Mutating a nanobody against a DUF427 protein

The target was a DUF427 domain-containing protein from Alcanivoracaceae.

Target sequence: MKAIWRGQVIAQSNQTIVLGGHHYFPRATVDERFLVKTSLSGQHRLAGPLYYFDLHSPDGGTLANGAWHAPEAPGELAILADHIAFEASVQVTS

Starting nanobody, numbered sequentially rather than by an antibody scheme: QVKLEESGGGLVQAGRSLRLSCAASEHTDGISLMGWFRQAPGKERESVAVIKHDGSKTSYADSVKGRFTISRDNAKKTLYLQMNSLKPEDTAVYYCAALYQSSWTFSSWGQGTQVTVSS

This is the structural model for those sequences.
Amino acid sequence: MKAIWRGQVIAQSNQTIVLGGHHYFPRATVDERFLVKTSLSGQHRLAGPLYYFDLHSPDGGTLANGAWHAPEAPGELAILADHIAFEASVQVTS
Amino acid sequence: QVKLEESGGGLVQAGRSLRLSCAASEHTDGISLMGWFRQAPGKERESVAVIKHDGSKTSYADSVKGRFTISRDNAKKTLYLQMNSLKPEDTAVYYCAALYQSSWTFSSWGQGTQVTVSS
Repeated sequence: MKAIWRGQVIAQSNQTIVLGGHHYFPRATVDERFLVKTSLSGQHRLAGPLYYFDLHSPDGGTLANGAWHAPEAPGELAILADHIAFEASVQVTS
Repeated sequence: QVKLEESGGGLVQAGRSLRLSCAASEHTDGISLMGWFRQAPGKERESVAVIKHDGSKTSYADSVKGRFTISRDNAKKTLYLQMNSLKPEDTAVYYCAALYQSSWTFSSWGQGTQVTVSS
């Protein structure tokens, strides 16, 4: 699977977790240059807090809250703690 | 699911201000986040401003920081977007949206309100 944003591959892995219609990429496979940490969090019933990143491209493009992770996910969802998912405007393709 | 209705859009000259409103129906229980999104012609819909349902945190797109303010009125079940120092590039359809704790992404959307900024 590849995550493509602004014509750039920002993550690539054959070990994504598919949950709720989203591909969760292992964080080590994500190009961290694109990620900017924010103070925004949401709450998910099963996964606990979701923390958001903005996406910043080297070409100057930005996407507010374009990615998230669930580092405190409990139980069977704890595998998500080191994974990142992307919002719908990021193309995820094989 | 919550029903969302936006208002306050219109035609405005660059440098002026508008305030958008989003009225929420019943079924607001379980909402984690609310936000304003926009879609300009030929572009994908993008996040503009997001607020935690309890009002404790906000987030803004870089292009609007310092000019736009998201807020809520809990008693009126209304979300606001104060848009100051408007630019032609702010021209878009603006959508109100809600994220439920049962969902990974925003799942309830309004119909949108047009904002047009003339130079």

All structures and binding effects here are computed predictions, not experimental findings.

The first design changed the nanobody's Leu33 to Tyr in CDR1 and Ser103 to Tyr in CDR3. It was predicted to associate far less readily than the starting nanobody, which remained the reference, the best design so far. Leu33 had packed against target Gly42 and Tyr52, while Ser103 had only grazed target His44. The variant had no reliable pose, and either bulky ring could have been responsible.

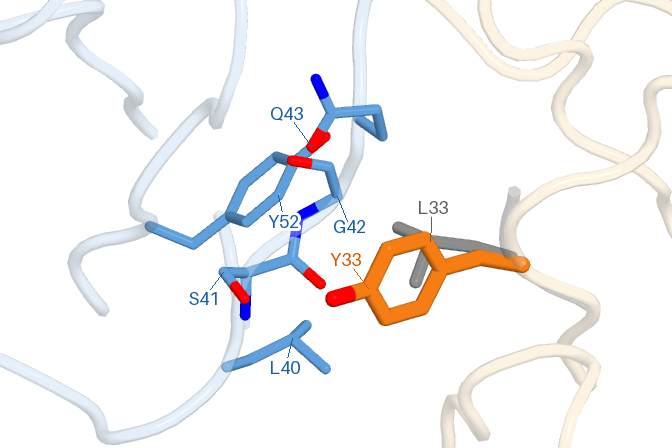
Leu33 to Tyr overlaid on the earlier pose near target Gly42 and Tyr52, with the old side chain gray, the new one orange and target residues blue. Only one of the repeated predictions is pictured each time, with dashes for its possible hydrogen bonds; only those that persist from model to model count as bonds in the text.

With Lys52 to Gln in CDR2 and Trp104 to Thr in CDR3, predicted binding weakened sharply, and both were dropped. Lys52 had hydrogen-bonded to target Ser41, and Trp104 had nestled among target Leu19, His22, Tyr24, His44, Ala47 and Leu50. No dependable pose emerged. A small threonine could hardly fill that space, although the pairing left the cause uncertain.

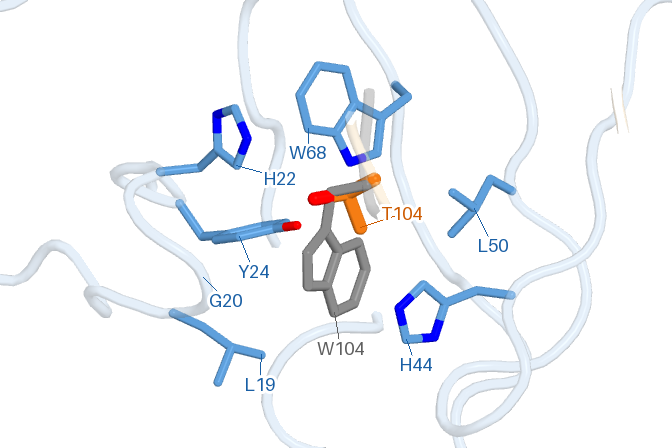
Trp104 to Thr overlaid on the earlier pose, among target Leu19, His22, Tyr24, His44 and Leu50.

With Leu99 to Val applied in CDR3, binding was expected to be greatly reduced, so leucine stayed. It had only brushed target Tyr52, yet the variant could not be placed with confidence. So faint a contact did not explain the loss; leucine may have supported the loop's shape.

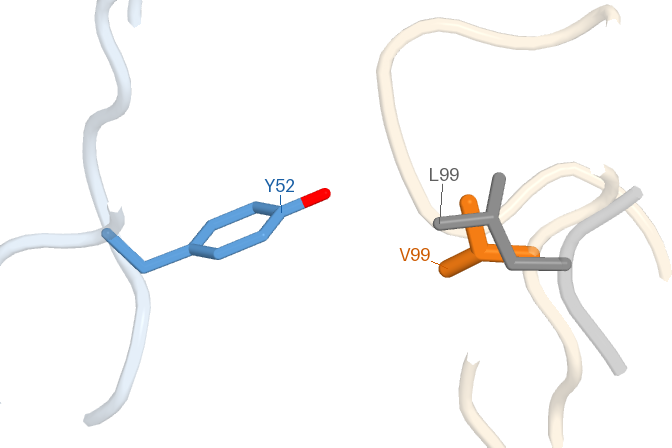
Leu99 to Val beside target Tyr52.

The Ser32 to Tyr variant, in CDR1, was set against the reference, judged far inferior in modelled binding and discarded. Ser32 had lain against target Gln43 and hydrogen-bonded to its backbone. Tyrosine, whose hydroxyl sits much farther out, probably could not reproduce that bond, and the pose became uncertain.

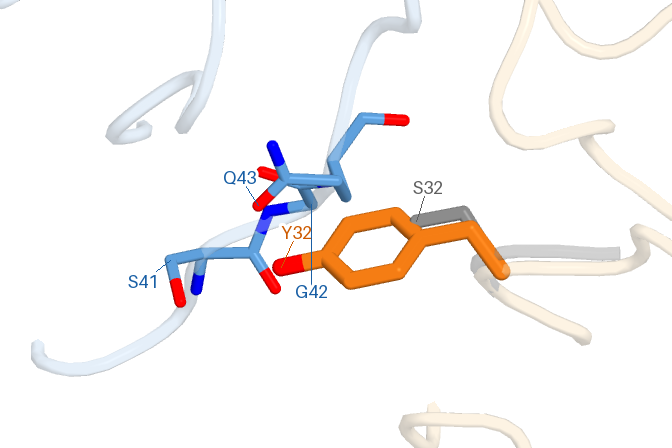
Ser32 to Tyr overlaid on the earlier pose near target Ser41, Gly42 and Gln43.

Carrying Ser102 to Gln in CDR3, the nanobody formed a weaker predicted interaction than the reference, and serine was kept. Both residues merely skimmed target His44 and Arg45. The longer side chain gained nothing, and the contacts gave no reason for the decline.

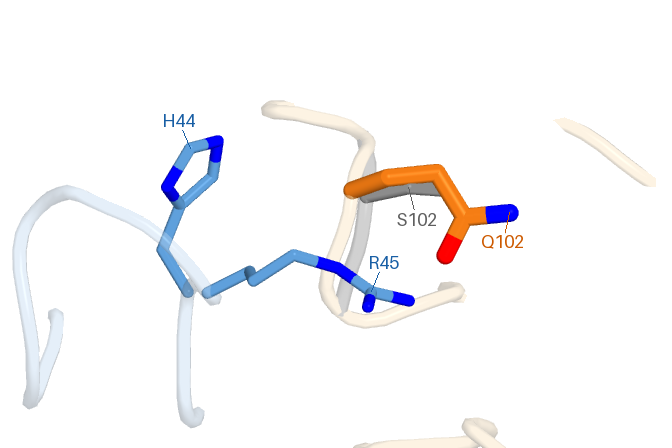
Ser102 to Gln beside target His44 and Arg45.

Trp104 to Phe sent predicted binding steeply downward and was rejected. Phenylalanine kept all of tryptophan's target neighbors and even reached target Trp68. Touching the same residues need not mean fitting them equally well: the smaller ring presumably filled this largely hydrophobic and aromatic pocket less completely.

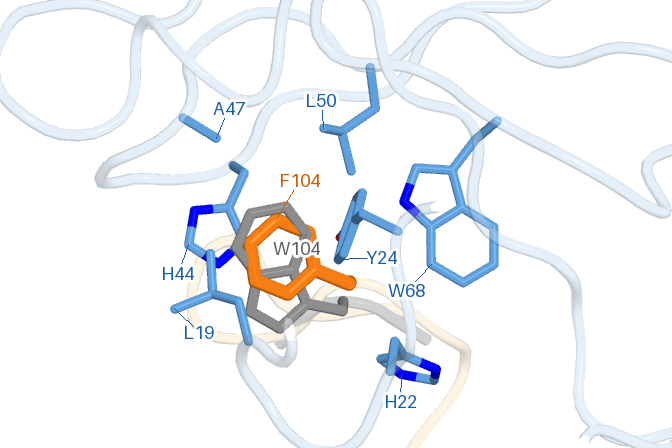
Trp104 to Phe among target Leu19, His22, Tyr24, His44, Ala47, Leu50 and Trp68.

The Leu33 to Thr design was predicted to associate much less readily than the reference and was set aside. No trustworthy pose remained. Shorter and more polar, threonine was probably a poor substitute for leucine's nonpolar packing on target Gly42 and Tyr52.

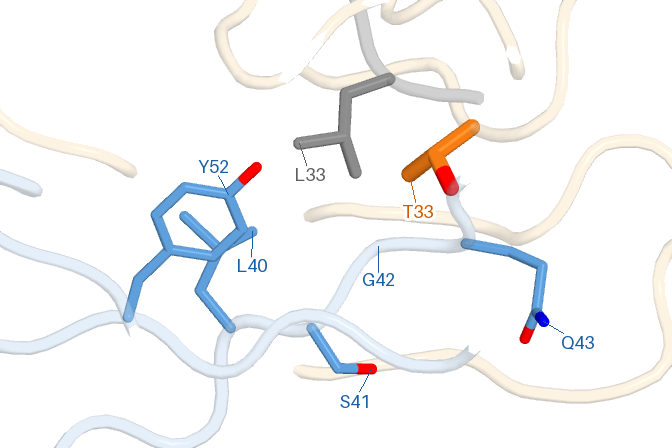
Leu33 to Thr near target Leu40, Gly42 and Tyr52.

With Ser59 to Asn in CDR2 and Thr105 to Val in CDR3, predicted binding improved, and this design became the reference. Asn59 preserved serine's packing on target Leu40 and hydrogen bond to target Asn65, while adding packing on target Thr38 and a hydrogen bond to target Asp54. An amide can both donate and accept hydrogen bonds, which suited these polar partners. Val105 kept threonine's contact with target Trp68 and added target His22, and the nanobody's Leu33 now also met target Leu40. Neither mutation could be credited alone.

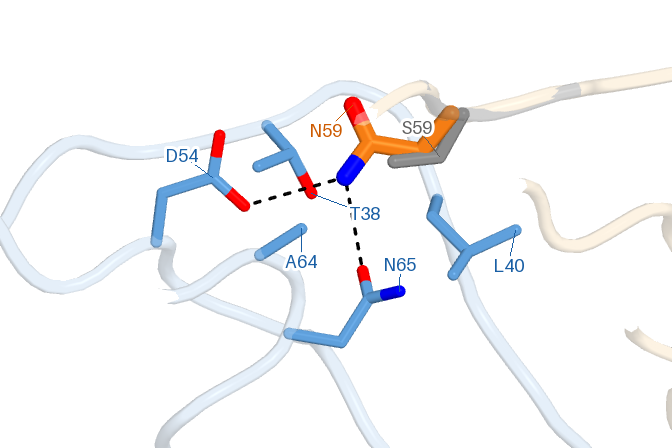
Ser59 to Asn near target Thr38, Leu40, Asp54 and Asn65.

With Val105 to His applied, binding was presumably enhanced, and the mutation joined Asn59 in the reference. Valine had packed on target His22 and Trp68, whereas histidine made only glancing contact with target Gly20 and His22. A polar ring may have suited this spot, but the sparser contacts did not account for the gain.

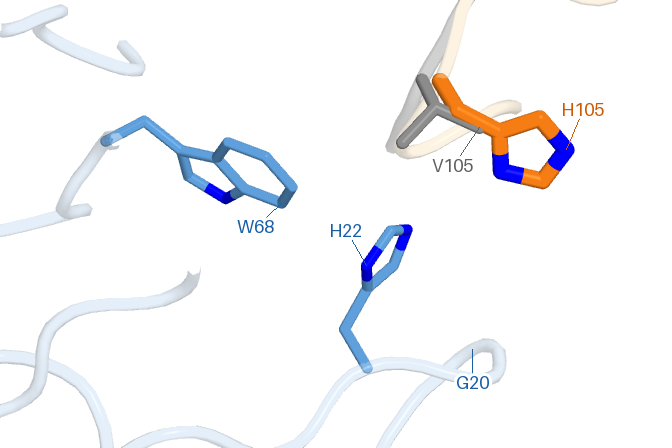
Val105 to His near target Gly20, His22 and Trp68.

The His53 to Trp variant, in CDR2, proved far inferior to the reference in predicted binding and was not kept. Neither residue held a steady contact with the target, but the nanobody adopted a different pose. The larger ring may have acted indirectly, through the loop.

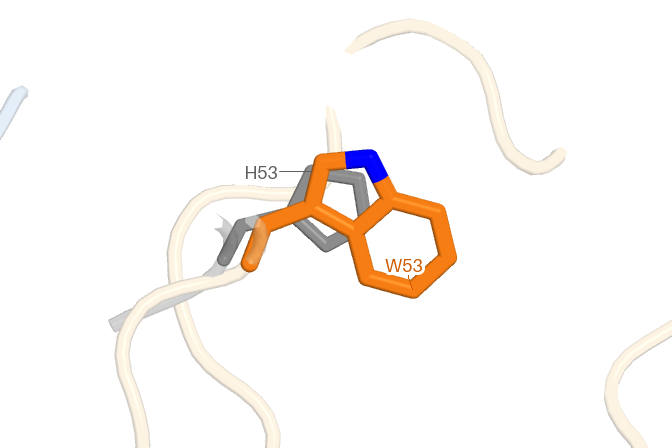
His53 to Trp with the old binder overlaid on the new pose, and no target residue close enough to draw.

Carrying His53 to Trp together with Gln101 to Glu in CDR3, the nanobody formed a weaker modelled interaction than the reference, which stood. Trp53 again had no steady partner. Like glutamine, Glu101 packed on target Gln43 and shared a backbone-to-backbone hydrogen bond with target Arg45, while the nanobody's framework Glu44 picked up contact with target Ser89. The loss was milder than with Trp53 alone, suggesting that Glu101 helped in this background.

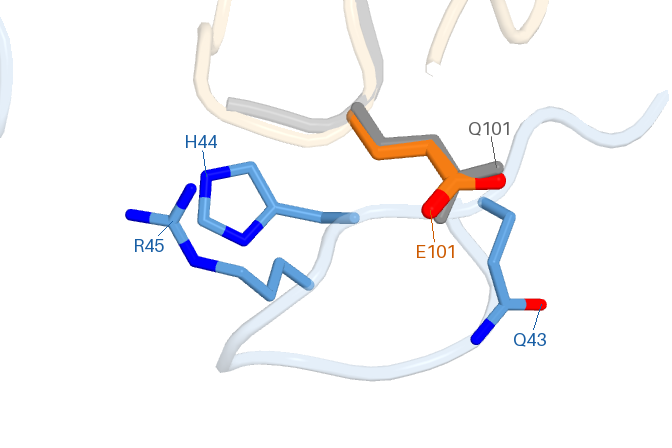
Gln101 to Glu beside target Gln43, His44 and Arg45.

Thr58 to Ser in CDR2 moved predicted binding downward, so threonine stayed. Both residues lay at the fringe of target Ser39 and Leu40, leaving the result unexplained by contacts. Threonine's branched side chain may have steadied the local strand.

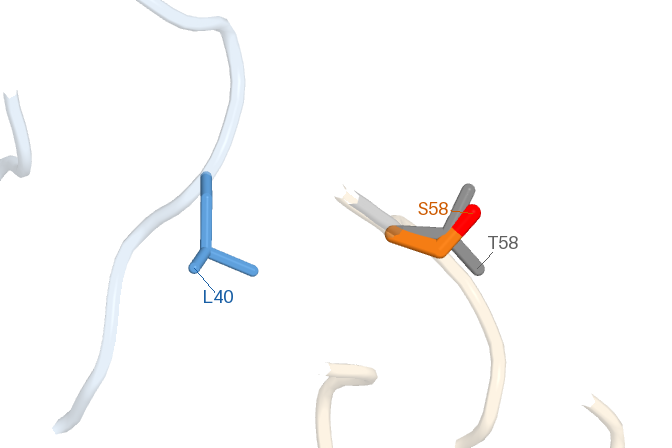
Thr58 to Ser near target Leu40.

A design pairing Ser32 to Phe with Val50 to Thr in CDR2 was predicted to associate far less readily than the reference and was abandoned. Its pose could not be resolved. Phenylalanine lacked the hydroxyl for bonding to the backbone of target Gln43, and threonine put a polar group where valine had packed on target Leu40. Either could have hurt.

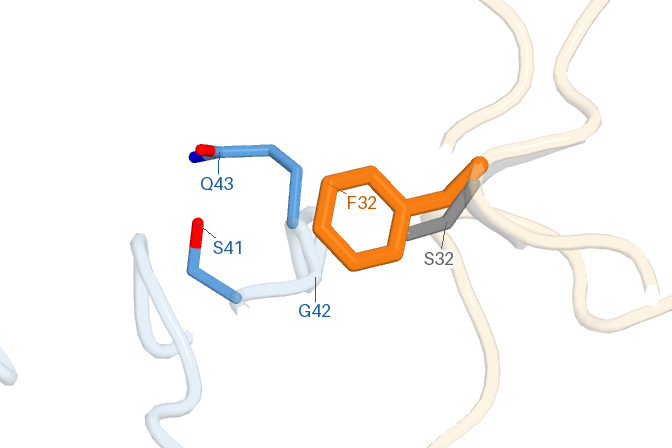
Ser32 to Phe overlaid on the earlier pose near target Gly42 and Gln43.

With Ser32 to Gly, computed binding weakened greatly, and serine was retained. Again there was no reliable pose. Since removing the side chain was as poorly tolerated as enlarging it, crowding could not be the whole story, and the hydrogen bond to target Gln43 probably mattered.

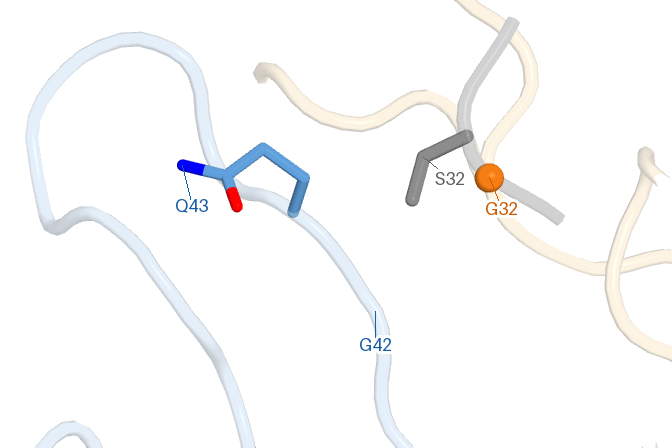
Ser32 to Gly beside target Gly42 and Gln43.

With Lys52 to His applied, binding was expected to be reduced, and the reference was unchanged. Lysine's hydrogen bond to target Ser41 gave way to a faint touch. The lost bond may have contributed, as may the fit of a rigid ring in this loop.

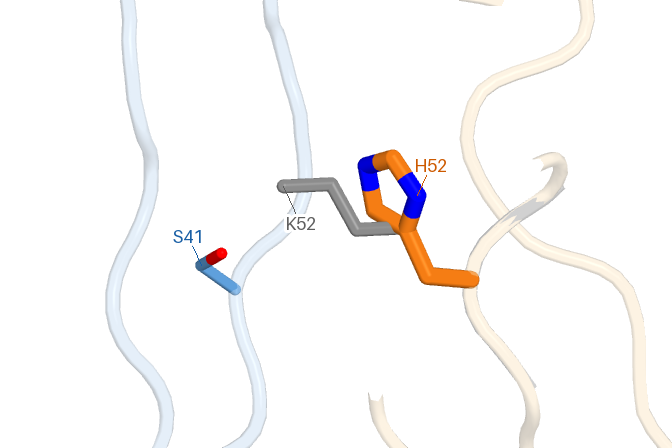
Lys52 to His beside target Ser41.

The variant combining Lys52 to Arg and Leu99 to Pro was far inferior to the reference in predicted binding, and neither mutation was kept. The contacts with target Ser41 and Tyr52 could not be followed, as no credible pose was found. Arginine preserved the charge but added bulk, and proline could have distorted CDR3. The earlier sensitivity of Leu99 made proline a plausible, unproven cause.

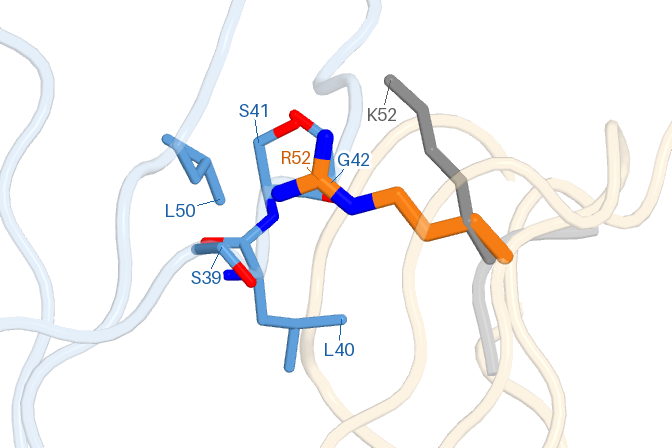
Lys52 to Arg overlaid on the earlier pose near target Ser39, Leu40, Ser41, Gly42 and Leu50.

Carrying Leu33 to Arg, the nanobody formed a much weaker predicted interaction, and leucine stayed. Its packing on target Leu40, Gly42 and Tyr52 gave way to an uncertain pose. A long, charged side chain probably suited this nonpolar patch poorly, and the threonine and tyrosine designs also pointed to a need for leucine's size and character.

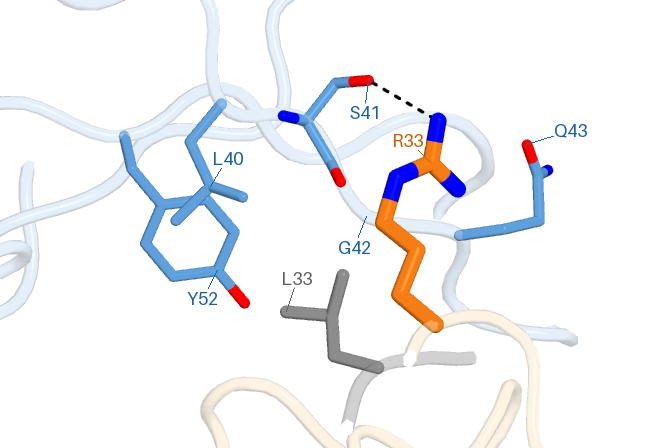
Leu33 to Arg near target Leu40, Gly42 and Tyr52.

Lys52 to Asn with Gln101 to Glu moved predicted binding upward, and both entered the reference. Asn52, like histidine before it, only brushed target Ser41, so lysine's hydrogen bond was not indispensable. Glu101 kept the packing on target Gln43 and the backbone bond to target Arg45. Its negative charge may have complemented that arginine, though no salt bridge was seen. The Trp53 designs hinted at a benefit from Glu101, but the two contributions here could not be separated.

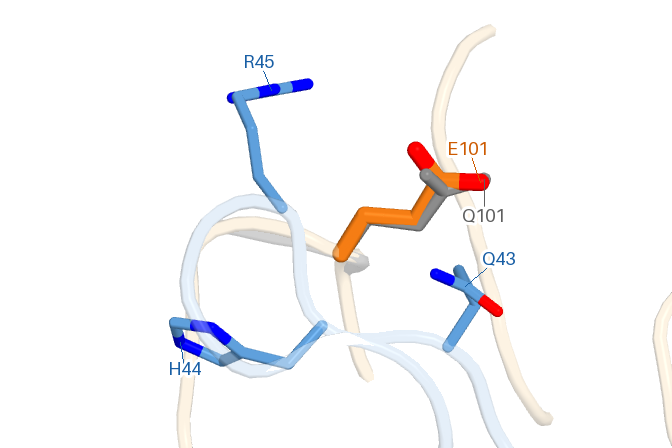
Gln101 to Glu next to target Gln43, His44 and Arg45.

This was the best design overall, with a confidently modelled interface and far better predicted binding than the start. It carried Lys52 to Asn, Ser59 to Asn, Gln101 to Glu and Thr105 to His. In this complex, His105 packed against target His22 and hydrogen-bonded to it.

Final nanobody: QVKLEESGGGLVQAGRSLRLSCAASEHTDGISLMGWFRQAPGKERESVAVINHDGSKTNYADSVKGRFTISRDNAKKTLYLQMNSLKPEDTAVYYCAALYESSWHFSSWGQGTQVTVSS

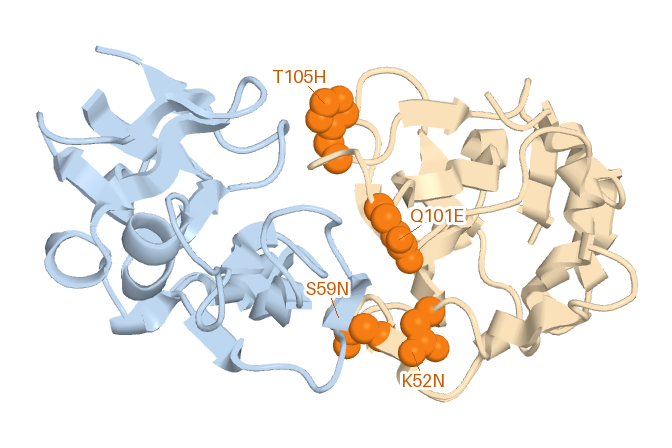
The whole final complex, with the target pale blue, the nanobody pale orange and side chains that differ from the start as orange spheres.

Against this target, the predictions favored a large aromatic side chain, Trp104, in the pocket lined by target Leu19, His22, Tyr24, His44, Ala47 and Leu50. They favored a small hydroxyl, Ser32, at the backbone of target Gln43, and an aliphatic Leu33 against target Leu40, Gly42 and Tyr52, with the nanobody's Val50 also covering Leu40. Around these anchors, the preferred designs had polar residues: Asn59 bonding to target Asp54 and Asn65, His105 at target His22, and Glu101 along target Gln43 and Arg45, paired with Asn52.

The predictions argued against shrinking Trp104, replacing Ser32 or Leu33, or putting tryptophan at nanobody position 53. They also favored leaving Thr58, Leu99 and Ser102 alone, since even modest changes at these lightly contacting positions lowered computed binding.